# Fitting an antibody to a helix-turn-helix protein

The surface this antibody Fv covers is mostly helical, with hydrophobic and polar side chains close together and loops at its edges. It belongs to the target, a DNA-binding helix-turn-helix protein. All structures and binding effects here are computed estimates, and none has been tested by experiment.

Target sequence: MCETDLQMPNLGLRIKTQLVAHGYTQKDAAGVLGISEATLSNKITGKIKFRAEEIASLAYWLGVPSDGLLGLKPLEVA

Starting binder: VH: QVQLQESGPGLVKPSETLSLTCTVSGFSVSGYSLHWVRQAPGKGLEWLGVIFPDGETYYNTPFTSRLTISVDTSKNQFSLKLSSVTAADTAVYYCARGGGGAIDHWGQGTLVTVSS VL: EIVLTQSPDFQSVTPKEKVTITCRASQSVRKFLHWYQQKPDQSPKLLIKHATELASGIPSRFSGSGSGTDFTLTINSLEAEDAATYYCQQLHTPPFTFGQGTKLEIK

This is the structural model for those sequences.
């Protein structure tokens, strides 16, 4: 993010941090979403966008609120 | 069977770049989060940064301008470069693996001394 | 940044006694708090993950409790080989900070 020394994680970083914290792999997450690991990697790095239902599925599976995973503020125009 | 081993020069001159390599066995670097941690003599553990399985990095705030963590999947290695070192960077440097939710395996550590 | 504060910094203890070490986080880390043991001149070793889960190969005299901001490591019936420095670490929010450490010595 542009103003806060940009220490705030982006969507991909938030997802990866939750995977590390839970001890899950990207393979586990790809399984939850029904996509390949390569496709998930491209979504996490921002090459392909996540679908809304994919974000909701990850949030549910990780036990976090969807708006916490999304960072709420990154989806809003400043 | 999981092993991590740090290697690199033990003596680095001030203002130069500290460069270390972690060689791993018993697992693939592409499958885990990989961390660098250091410990100044007589001090506590200081987390430096991580490289995630997707190749993206996150560095501790004091190091964002000086630290680079990278991976070489063909050699099953990951590395640390810390530029513009001073005596305050003298420490034992550990490479470590993130697995099962925690840092579950650590290298033996290598002392790097920054001195003229 | 989440600051982890351990207490005490140092404790001299008698074998067979119960030892309690605390770790307090400056904001909630939920369950994502881990404990490590570091003996002199050795690498850290994982003891407890996710606040309460004993790591593989760790004796059952070690246990952990807590969630959110307040965490406790307990050693029931201290052994001589438990003389070490103990660190907590959070893996909830990067940077993945450590506590300052608690050194245990044998009387």
């Amino acid at each position: 993010m542009c103003e806060t020394d940009l220490q705030m994680p982006n969507l991909g970083l938030r997802i990866k941090t939750q995977l590390v914290a839970h001890g899950y792999t990207q393979k586990d997450a790809a399984g939850v979403l029904g996509i390949s690991e390569a496709t998930l990697s491209n979504k996490i790095t921002g090459k392909i966008k996540f679908r809304a239902e994919e974000i909701a599925s990850l949030a549910y599976w990780l036990g976090v609120p969807s708006d916490g995973l999304l960072g709420l503020k990154p989806l809003e125009v400043a | 069977q999981v092993q991590l081993q740090e290697s690199g020069p033990g003596l680095v001159k001030p203002s130069e770049t500290l460069s270390l390599t972690c060689t791993v066995s018993g697992f693939s670097v592409s499958g885990y989060s990989l961390h660098w941690v250091r410990q100044a003599p007589g001090k506590g553990l200081e987390w430096l940064g991580v490289i995630f399985p997707d190749g993206e990095t996150y560095y501790n705030t004091p190091f964002t301008s000086r630290l680079t963590i990278s991976v070489d999947t063909s050699k099953n290695q990951f590395s640390l470069k810390l530029s513009s070192v001073t005596a305050a960077d003298t420490a034992v440097y550990y490479c470590a693996r993130g697995g099962g939710g925690a840092i579950d395996h650590w290298g033996q550590g290598t002392l790097v001394t920054v001195s003229s | 940044e989440i600051v982890l504060t351990q207490s005490p910094d140092f404790q001299s203890v008698t074998p067979k006694e119960k030892v309690t070490i605390t770790c307090r986080a400056s904001q909630s880390v939920r369950k994502f708090l881990h404990w490590y043991q570091q003996k002199p001149d050795q690498s850290p070793k994982l003891l407890i993950k996710h606040a309460t889960e004993l790591a593989s190969g760790i004796p059952s005299r070690f246990s952990g409790s807590g969630s959110g901001t307040d965490f406790t490591l307990t050693i029931n019936s201290l052994e001589a080989e438990d003389a070490a420095t103990y660190y907590c670490q959070q893996l909830h929010t990067p940077p993945f900070t450590f506590g300052q450490g608690t050194k245990l010595e044998i009387k």

Numbering runs sequentially along each chain, without an antibody scheme. Binder residues are marked heavy-chain or light-chain. The heavy chain starts out against target L13, K16, V20 and T45, and the light chain against target T17, Q18, A21 and H22. Each step edits the template, meaning the best design so far, and is compared with it.

## CDR-H2

Problem 1. For binding to the target, is F to L at heavy-chain position 52 an upgrade or a downgrade?

Solution. A large predicted downgrade. Heavy-chain F52 rests against target L13, K16 and V20, whereas the variant cannot be placed reliably on the target. Leucine is also hydrophobic, so the ring's breadth and flat shape probably matter.

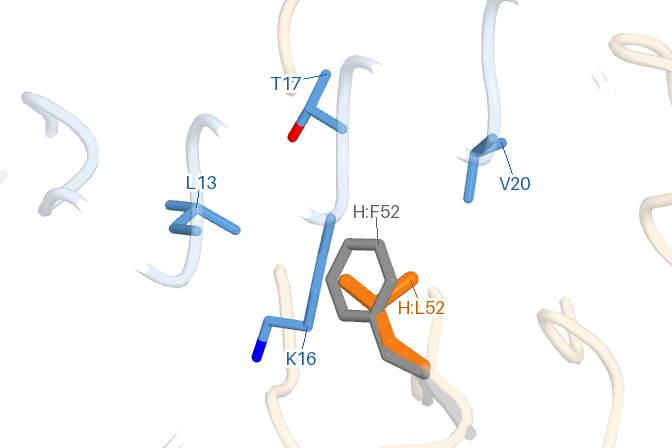
F to L at heavy-chain position 52, overlaid on the template's pose, with the old side chain gray, the new one orange and target L13, K16, T17 and V20 blue. Dashes in these pictures mark polar contacts in a single prediction; the description keeps to bonds found in a majority of the models.

Problem 2. With F to L at heavy-chain position 52 and D to Q at heavy-chain position 54, would the binder lose grip?

Solution. Yes, its modelled grip loosens greatly. In the template, heavy-chain D54 touches target T45 and forms a salt bridge with target K16, which neutral glutamine cannot do. The variant has no dependable pose, but the leucine edit does that alone, so glutamine's share is unknown.

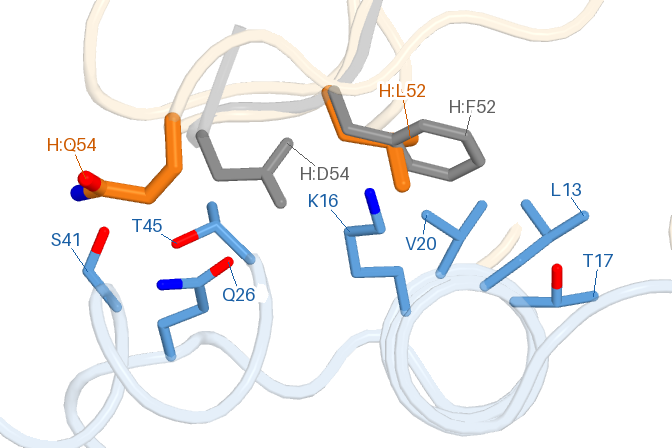
F to L and D to Q at heavy-chain positions 52 and 54, overlaid on the template's pose near target L13, K16, V20 and T45.

## CDR-L3 and CDR-L1

Problem 3. Is H to N at light-chain position 92 better, worse or the same as the template for binding?

Solution. Better, by prediction, and the edit joins the template. Both residues only graze target T17 and Q18 from CDR-L3. A smaller polar side chain may be easier to accommodate, but the contacts do not explain the gain.

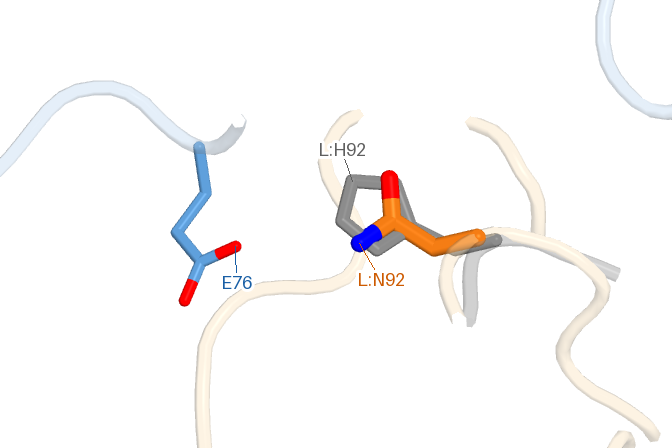
H to N at light-chain position 92, shown with target E76.

Problem 4. Does the antibody bind better with F to A at light-chain position 32?

Solution. No, predicted binding is far worse. Light-chain F32, in CDR-L1, lies against target A21 and H22, and without it no trustworthy pose emerges. Alanine's methyl group is presumably too small to cover that patch.

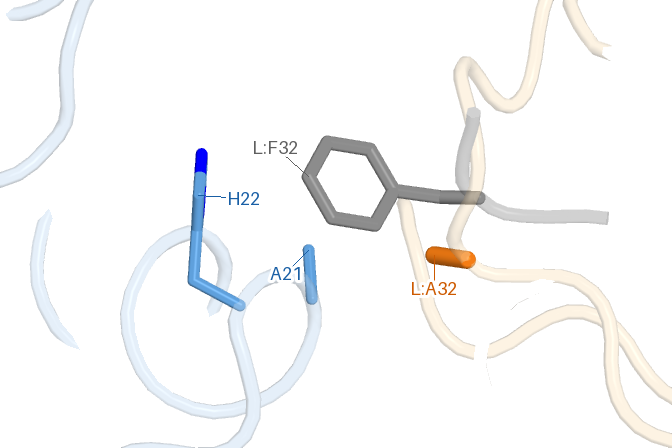
F to A at light-chain position 32, beside target A21 and H22.

## CDR-H3 and the surrounding loops

Problem 5. Should G to K at heavy-chain position 101 be avoided?

Solution. Yes, computed binding drops sharply. Heavy-chain G101, in CDR-H3, skims target V20, A21, H22 and G23, where the helix gives way to a loop. The variant's placement is uncertain. Glycine has no side chain and allows unusual backbone angles, either of which may enable this close approach.

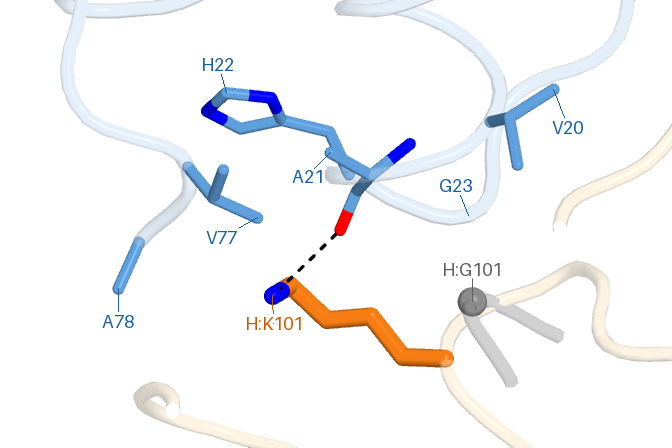
G to K at heavy-chain position 101, with target V20 through G23, V77 and A78.

Problem 6. Is the interaction likely to be reinforced by D to N at heavy-chain position 54 together with G to R at heavy-chain position 101?

Solution. No, it is predicted to be badly undermined. Asparagine removes a charge that pairs with target K16, while arginine adds bulk where glycine skims the end of the target helix. The model finds no convincing pose, and this step cannot separate the two effects.

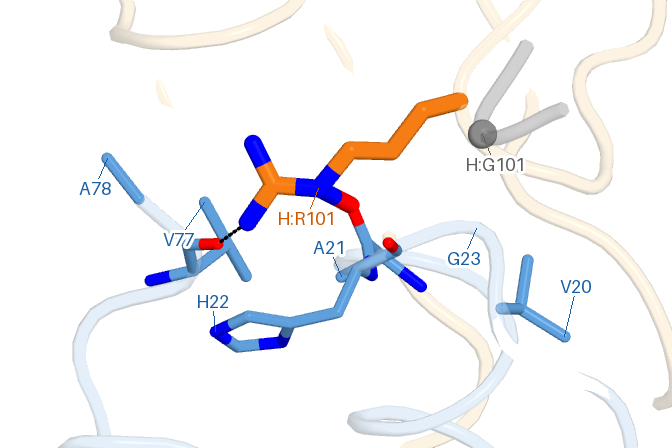
G to R at heavy-chain position 101, with target V20 through G23, V77 and A78.

Problem 7. For binding, is P to L at light-chain position 94 an upgrade or a downgrade?

Solution. A large predicted upgrade, and the template takes on this edit. Proline in CDR-L3 contacts target T17, while leucine keeps that contact and also reaches target L13. The added hydrophobic packing plausibly explains the gain, which comes even though light-chain R30 loses contact with target E76.

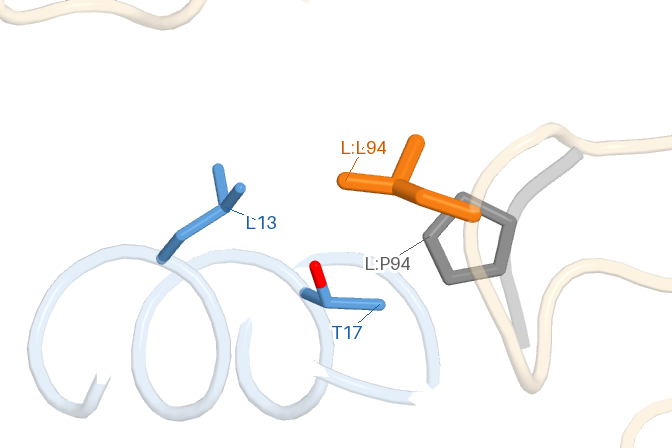
P to L at light-chain position 94, beside target L13 and T17.

Problem 8. With G to I at heavy-chain position 101, would the binder lose grip?

Solution. Yes, its grip is expected to loosen greatly. Glycine's light contact with target V20 through G23 gives way to an unresolved pose. Isoleucine is uncharged yet fares poorly like lysine, which points to size or backbone shape as the difficulty.

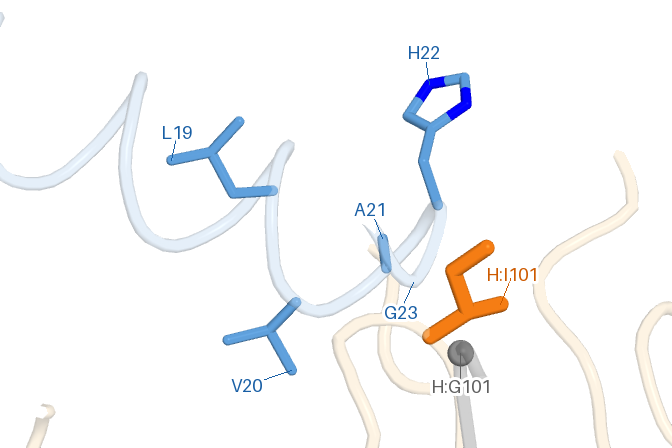
G to I at heavy-chain position 101, overlaid on the template's pose near target L19 through G23.

Problem 9. Is a variant with G to I at heavy-chain position 98 and L to V at light-chain position 91 better, worse or the same as the template?

Solution. Better in predicted binding, and both edits are carried forward. Heavy-chain G98 has no consistent target contact, but isoleucine there reaches target V20. Light-chain L91 only brushes target T17 and A21, whereas the shorter valine settles against A21. Both appear to improve the hydrophobic fit, and neither can be credited alone.

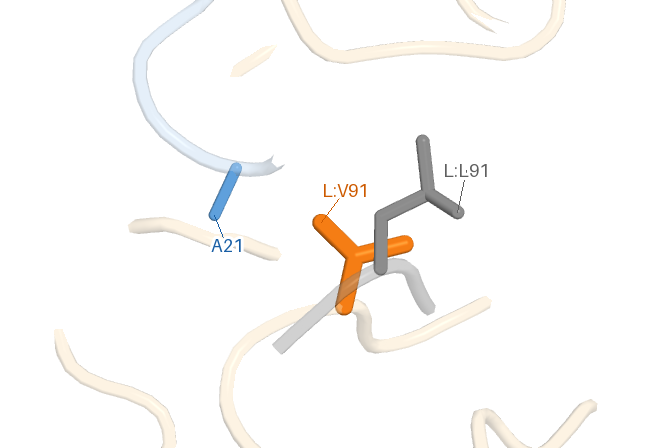
L to V at light-chain position 91, beside target A21.

Problem 10. Does the antibody bind better with S to M at heavy-chain position 33 and G to R at heavy-chain position 100?

Solution. No, modelled binding is far worse. Methionine in CDR-H1 presses against target V20, which serine only grazes, and arginine brushes target G23 much as glycine does. Meanwhile, heavy-chain F52 loses target V20, and light-chain R30 loses its hydrogen bond to the backbone of target L62. Methionine may crowd out the ring, though either edit could be responsible.

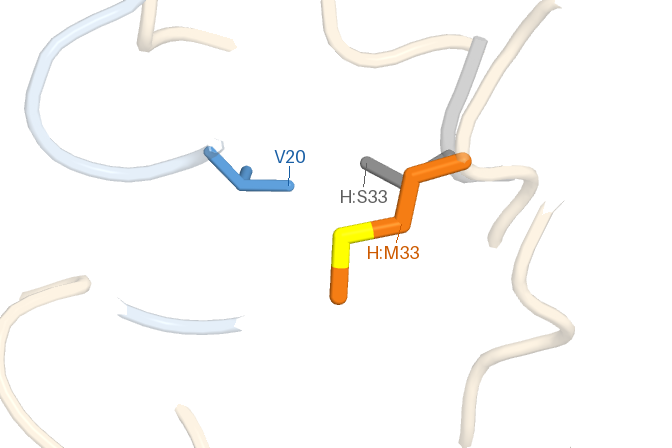
S to M at heavy-chain position 33, beside target V20.

Problem 11. Should G to R at heavy-chain position 101, on its own, be avoided?

Solution. Yes, predicted binding falls steeply. Where glycine skims target V20, A21 and G23, arginine forms a backbone-to-backbone hydrogen bond with G23, but the pose shifts. Heavy-chain I98 leaves target V20, light-chain R30 loses its bond to target L62, and the backbone of light-chain N92 loses a hydrogen bond to target Q18. Making room for arginine seems to cost contacts across both chains.

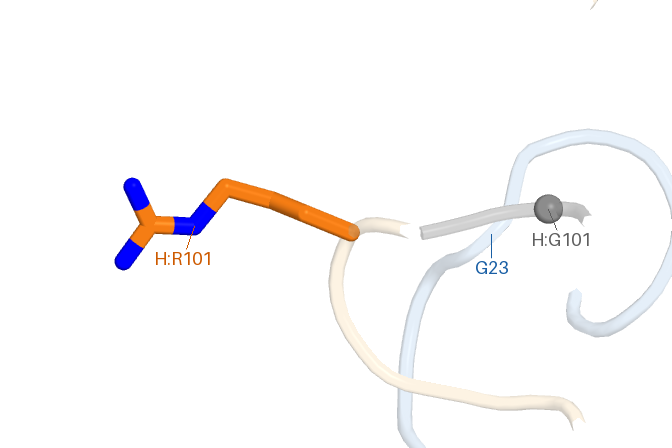
G to R at heavy-chain position 101 near target G23, with the template overlaid on the variant's pose.

## The acidic side of CDR-H2

Problem 12. Is the interaction likely to be reinforced by E to D at heavy-chain position 56?

Solution. No, it is predicted to stay about as it is, so the template keeps glutamate. The shorter aspartate preserves the salt bridge to target K16, although heavy-chain D54 loses its close packing with that lysine. Either length of acid appears to serve.

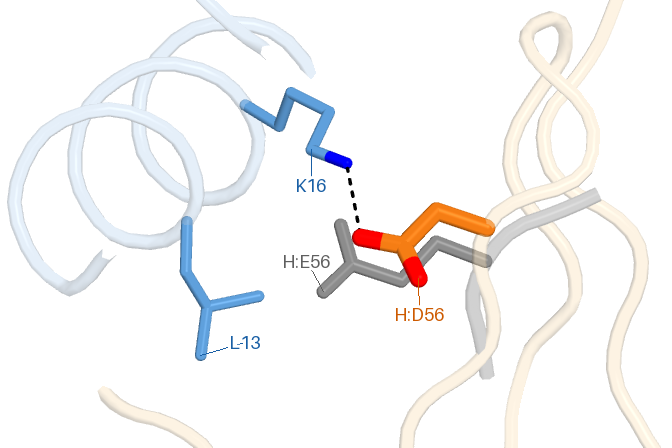
E to D at heavy-chain position 56, beside target L13 and K16.

Problem 13. For binding, is D to G at heavy-chain position 54 an upgrade or a downgrade?

Solution. A predicted downgrade. Glycine gives up both the packing and the salt bridge with target K16. Elsewhere, light-chain R30 trades its hydrogen bond to target L62 for contact with target L75. The lost pairing with lysine is the likeliest cause, suggesting that heavy-chain E56 cannot fully compensate.

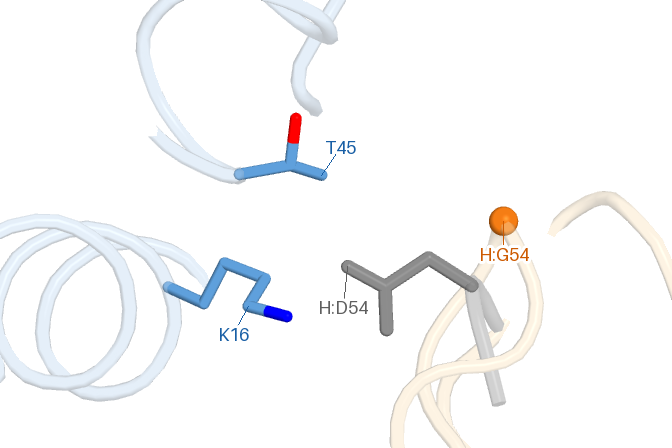
D to G at heavy-chain position 54, beside target K16 and T45.

## The CDR3 loops and CDR-H2

Problem 14. With G to F at heavy-chain position 99, would the binder lose grip?

Solution. No, its computed grip stays about the same, and the template is unchanged. Neither residue makes lasting contact with the target. This part of CDR-H3 apparently has room for a ring but offers it no target surface to cover.

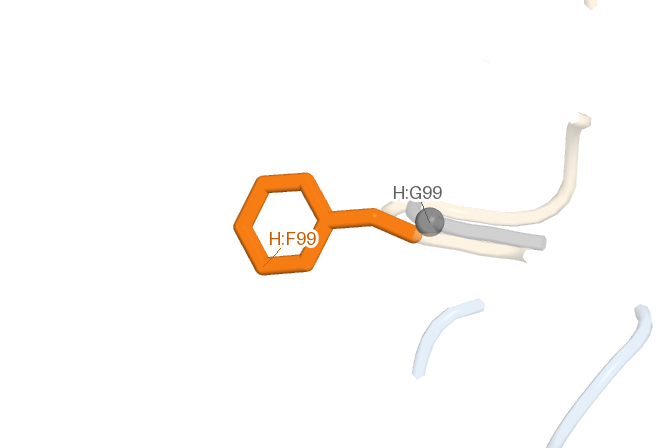
G to F at heavy-chain position 99, with no target residue near enough to be drawn.

Problem 15. Is G to I at heavy-chain position 101 better, worse or the same as the current template?

Solution. Far worse in predicted binding. Glycine still lies lightly against target V20, A21 and G23, and the isoleucine variant again lacks a reliable pose. The edits adopted in step 9 do not seem to relieve the constraint here.

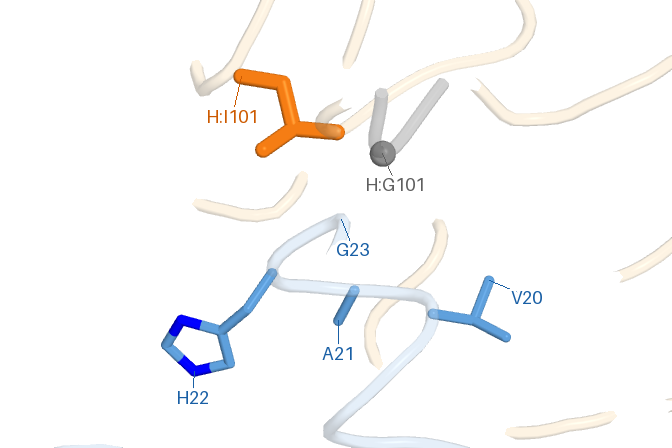
G to I at heavy-chain position 101, beside target V20, A21, H22 and G23.

Problem 16. Does the antibody bind better with L to W at light-chain position 94?

Solution. No, it is expected to bind far worse. Tryptophan keeps target T17 but loses target L13. Heavy-chain D54 gains contact with target T45, yet heavy-chain F52 parts from target V20 and light-chain R30 loses its bond to target L62. Proline seems too short to reach target L13, and tryptophan too bulky to fit against it.

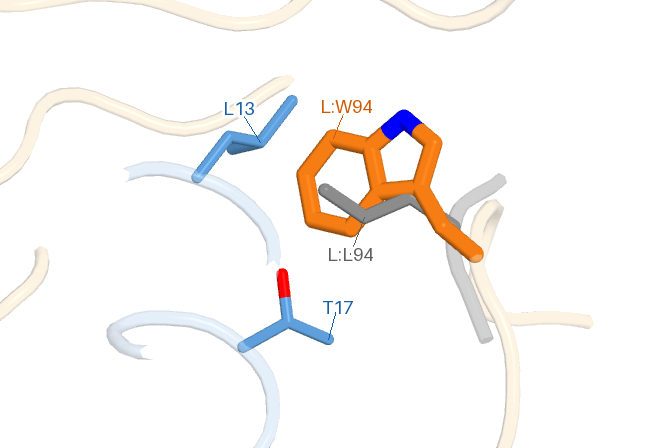
L to W at light-chain position 94, beside target L13 and T17.

Problem 17. Should the pairing of F to Q at heavy-chain position 52 and V to F at light-chain position 91 be avoided?

Solution. Yes, modelled binding drops sharply, and the pose is left in doubt. Polar glutamine replaces the ring spanning target L13, K16 and V20, while a large ring replaces the compact valine against target A21. Lost packing and crowding are both plausible, and this step isolates neither.

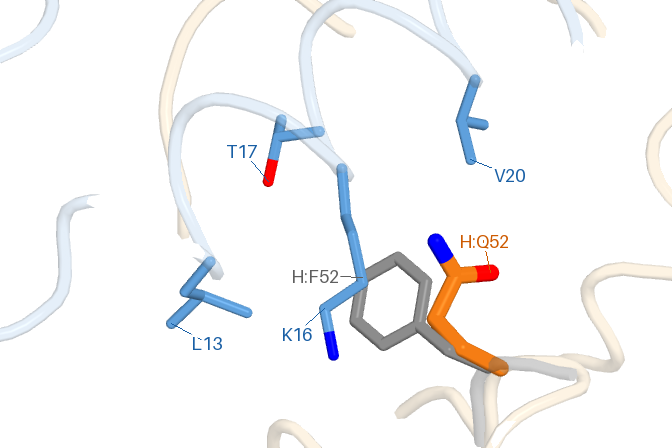
F to Q at heavy-chain position 52, overlaid on the template's pose near target L13, K16, T17 and V20.

## The whole interface

The best design is the template from step 9, predicted to bind far better than the start and modelled with a confident interface. It carries G to I at heavy-chain position 98, plus L to V, H to N and P to L at light-chain positions 91, 92 and 94.

Final binder: VH: QVQLQESGPGLVKPSETLSLTCTVSGFSVSGYSLHWVRQAPGKGLEWLGVIFPDGETYYNTPFTSRLTISVDTSKNQFSLKLSSVTAADTAVYYCARIGGGAIDHWGQGTLVTVSS VL: EIVLTQSPDFQSVTPKEKVTITCRASQSVRKFLHWYQQKPDQSPKLLIKHATELASGIPSRFSGSGSGTDFTLTINSLEAEDAATYYCQQVNTLPFTFGQGTKLEIK

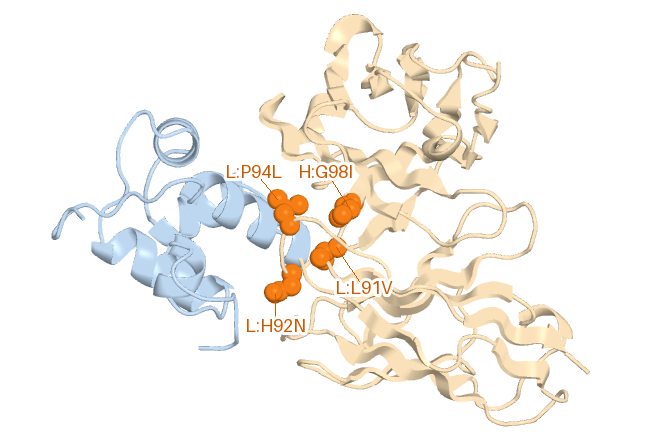
The final complex, with the target pale blue, the binder pale orange and side chains that differ from the start as orange spheres.

The predictions favor closely fitted hydrophobic side chains along the target helix. That means aromatic rings at heavy-chain position 52, over target L13, K16 and V20, and at light-chain position 32, over target A21 and H22, with leucine at light-chain position 94 spanning target L13 and T17. Heavy-chain I98 and light-chain V91 are favored as a pair, meeting target V20 and A21.

Among polar residues, the predictions favor an acid at heavy-chain position 54 facing target K16, accept either acid at heavy-chain position 56, and prefer asparagine to histidine at light-chain position 92. Heavy-chain Y58 and light-chain F96 add packing, and light-chain R30 and H50 add hydrogen bonds, though no step tests them.

The predictions argue against shrinking the rings at heavy-chain position 52 or light-chain position 32, placing tryptophan at light-chain position 94, or combining heavy-chain M33 with R100. Most consistently, they favor glycine at heavy-chain position 101, where the binder passes close to the end of the target helix.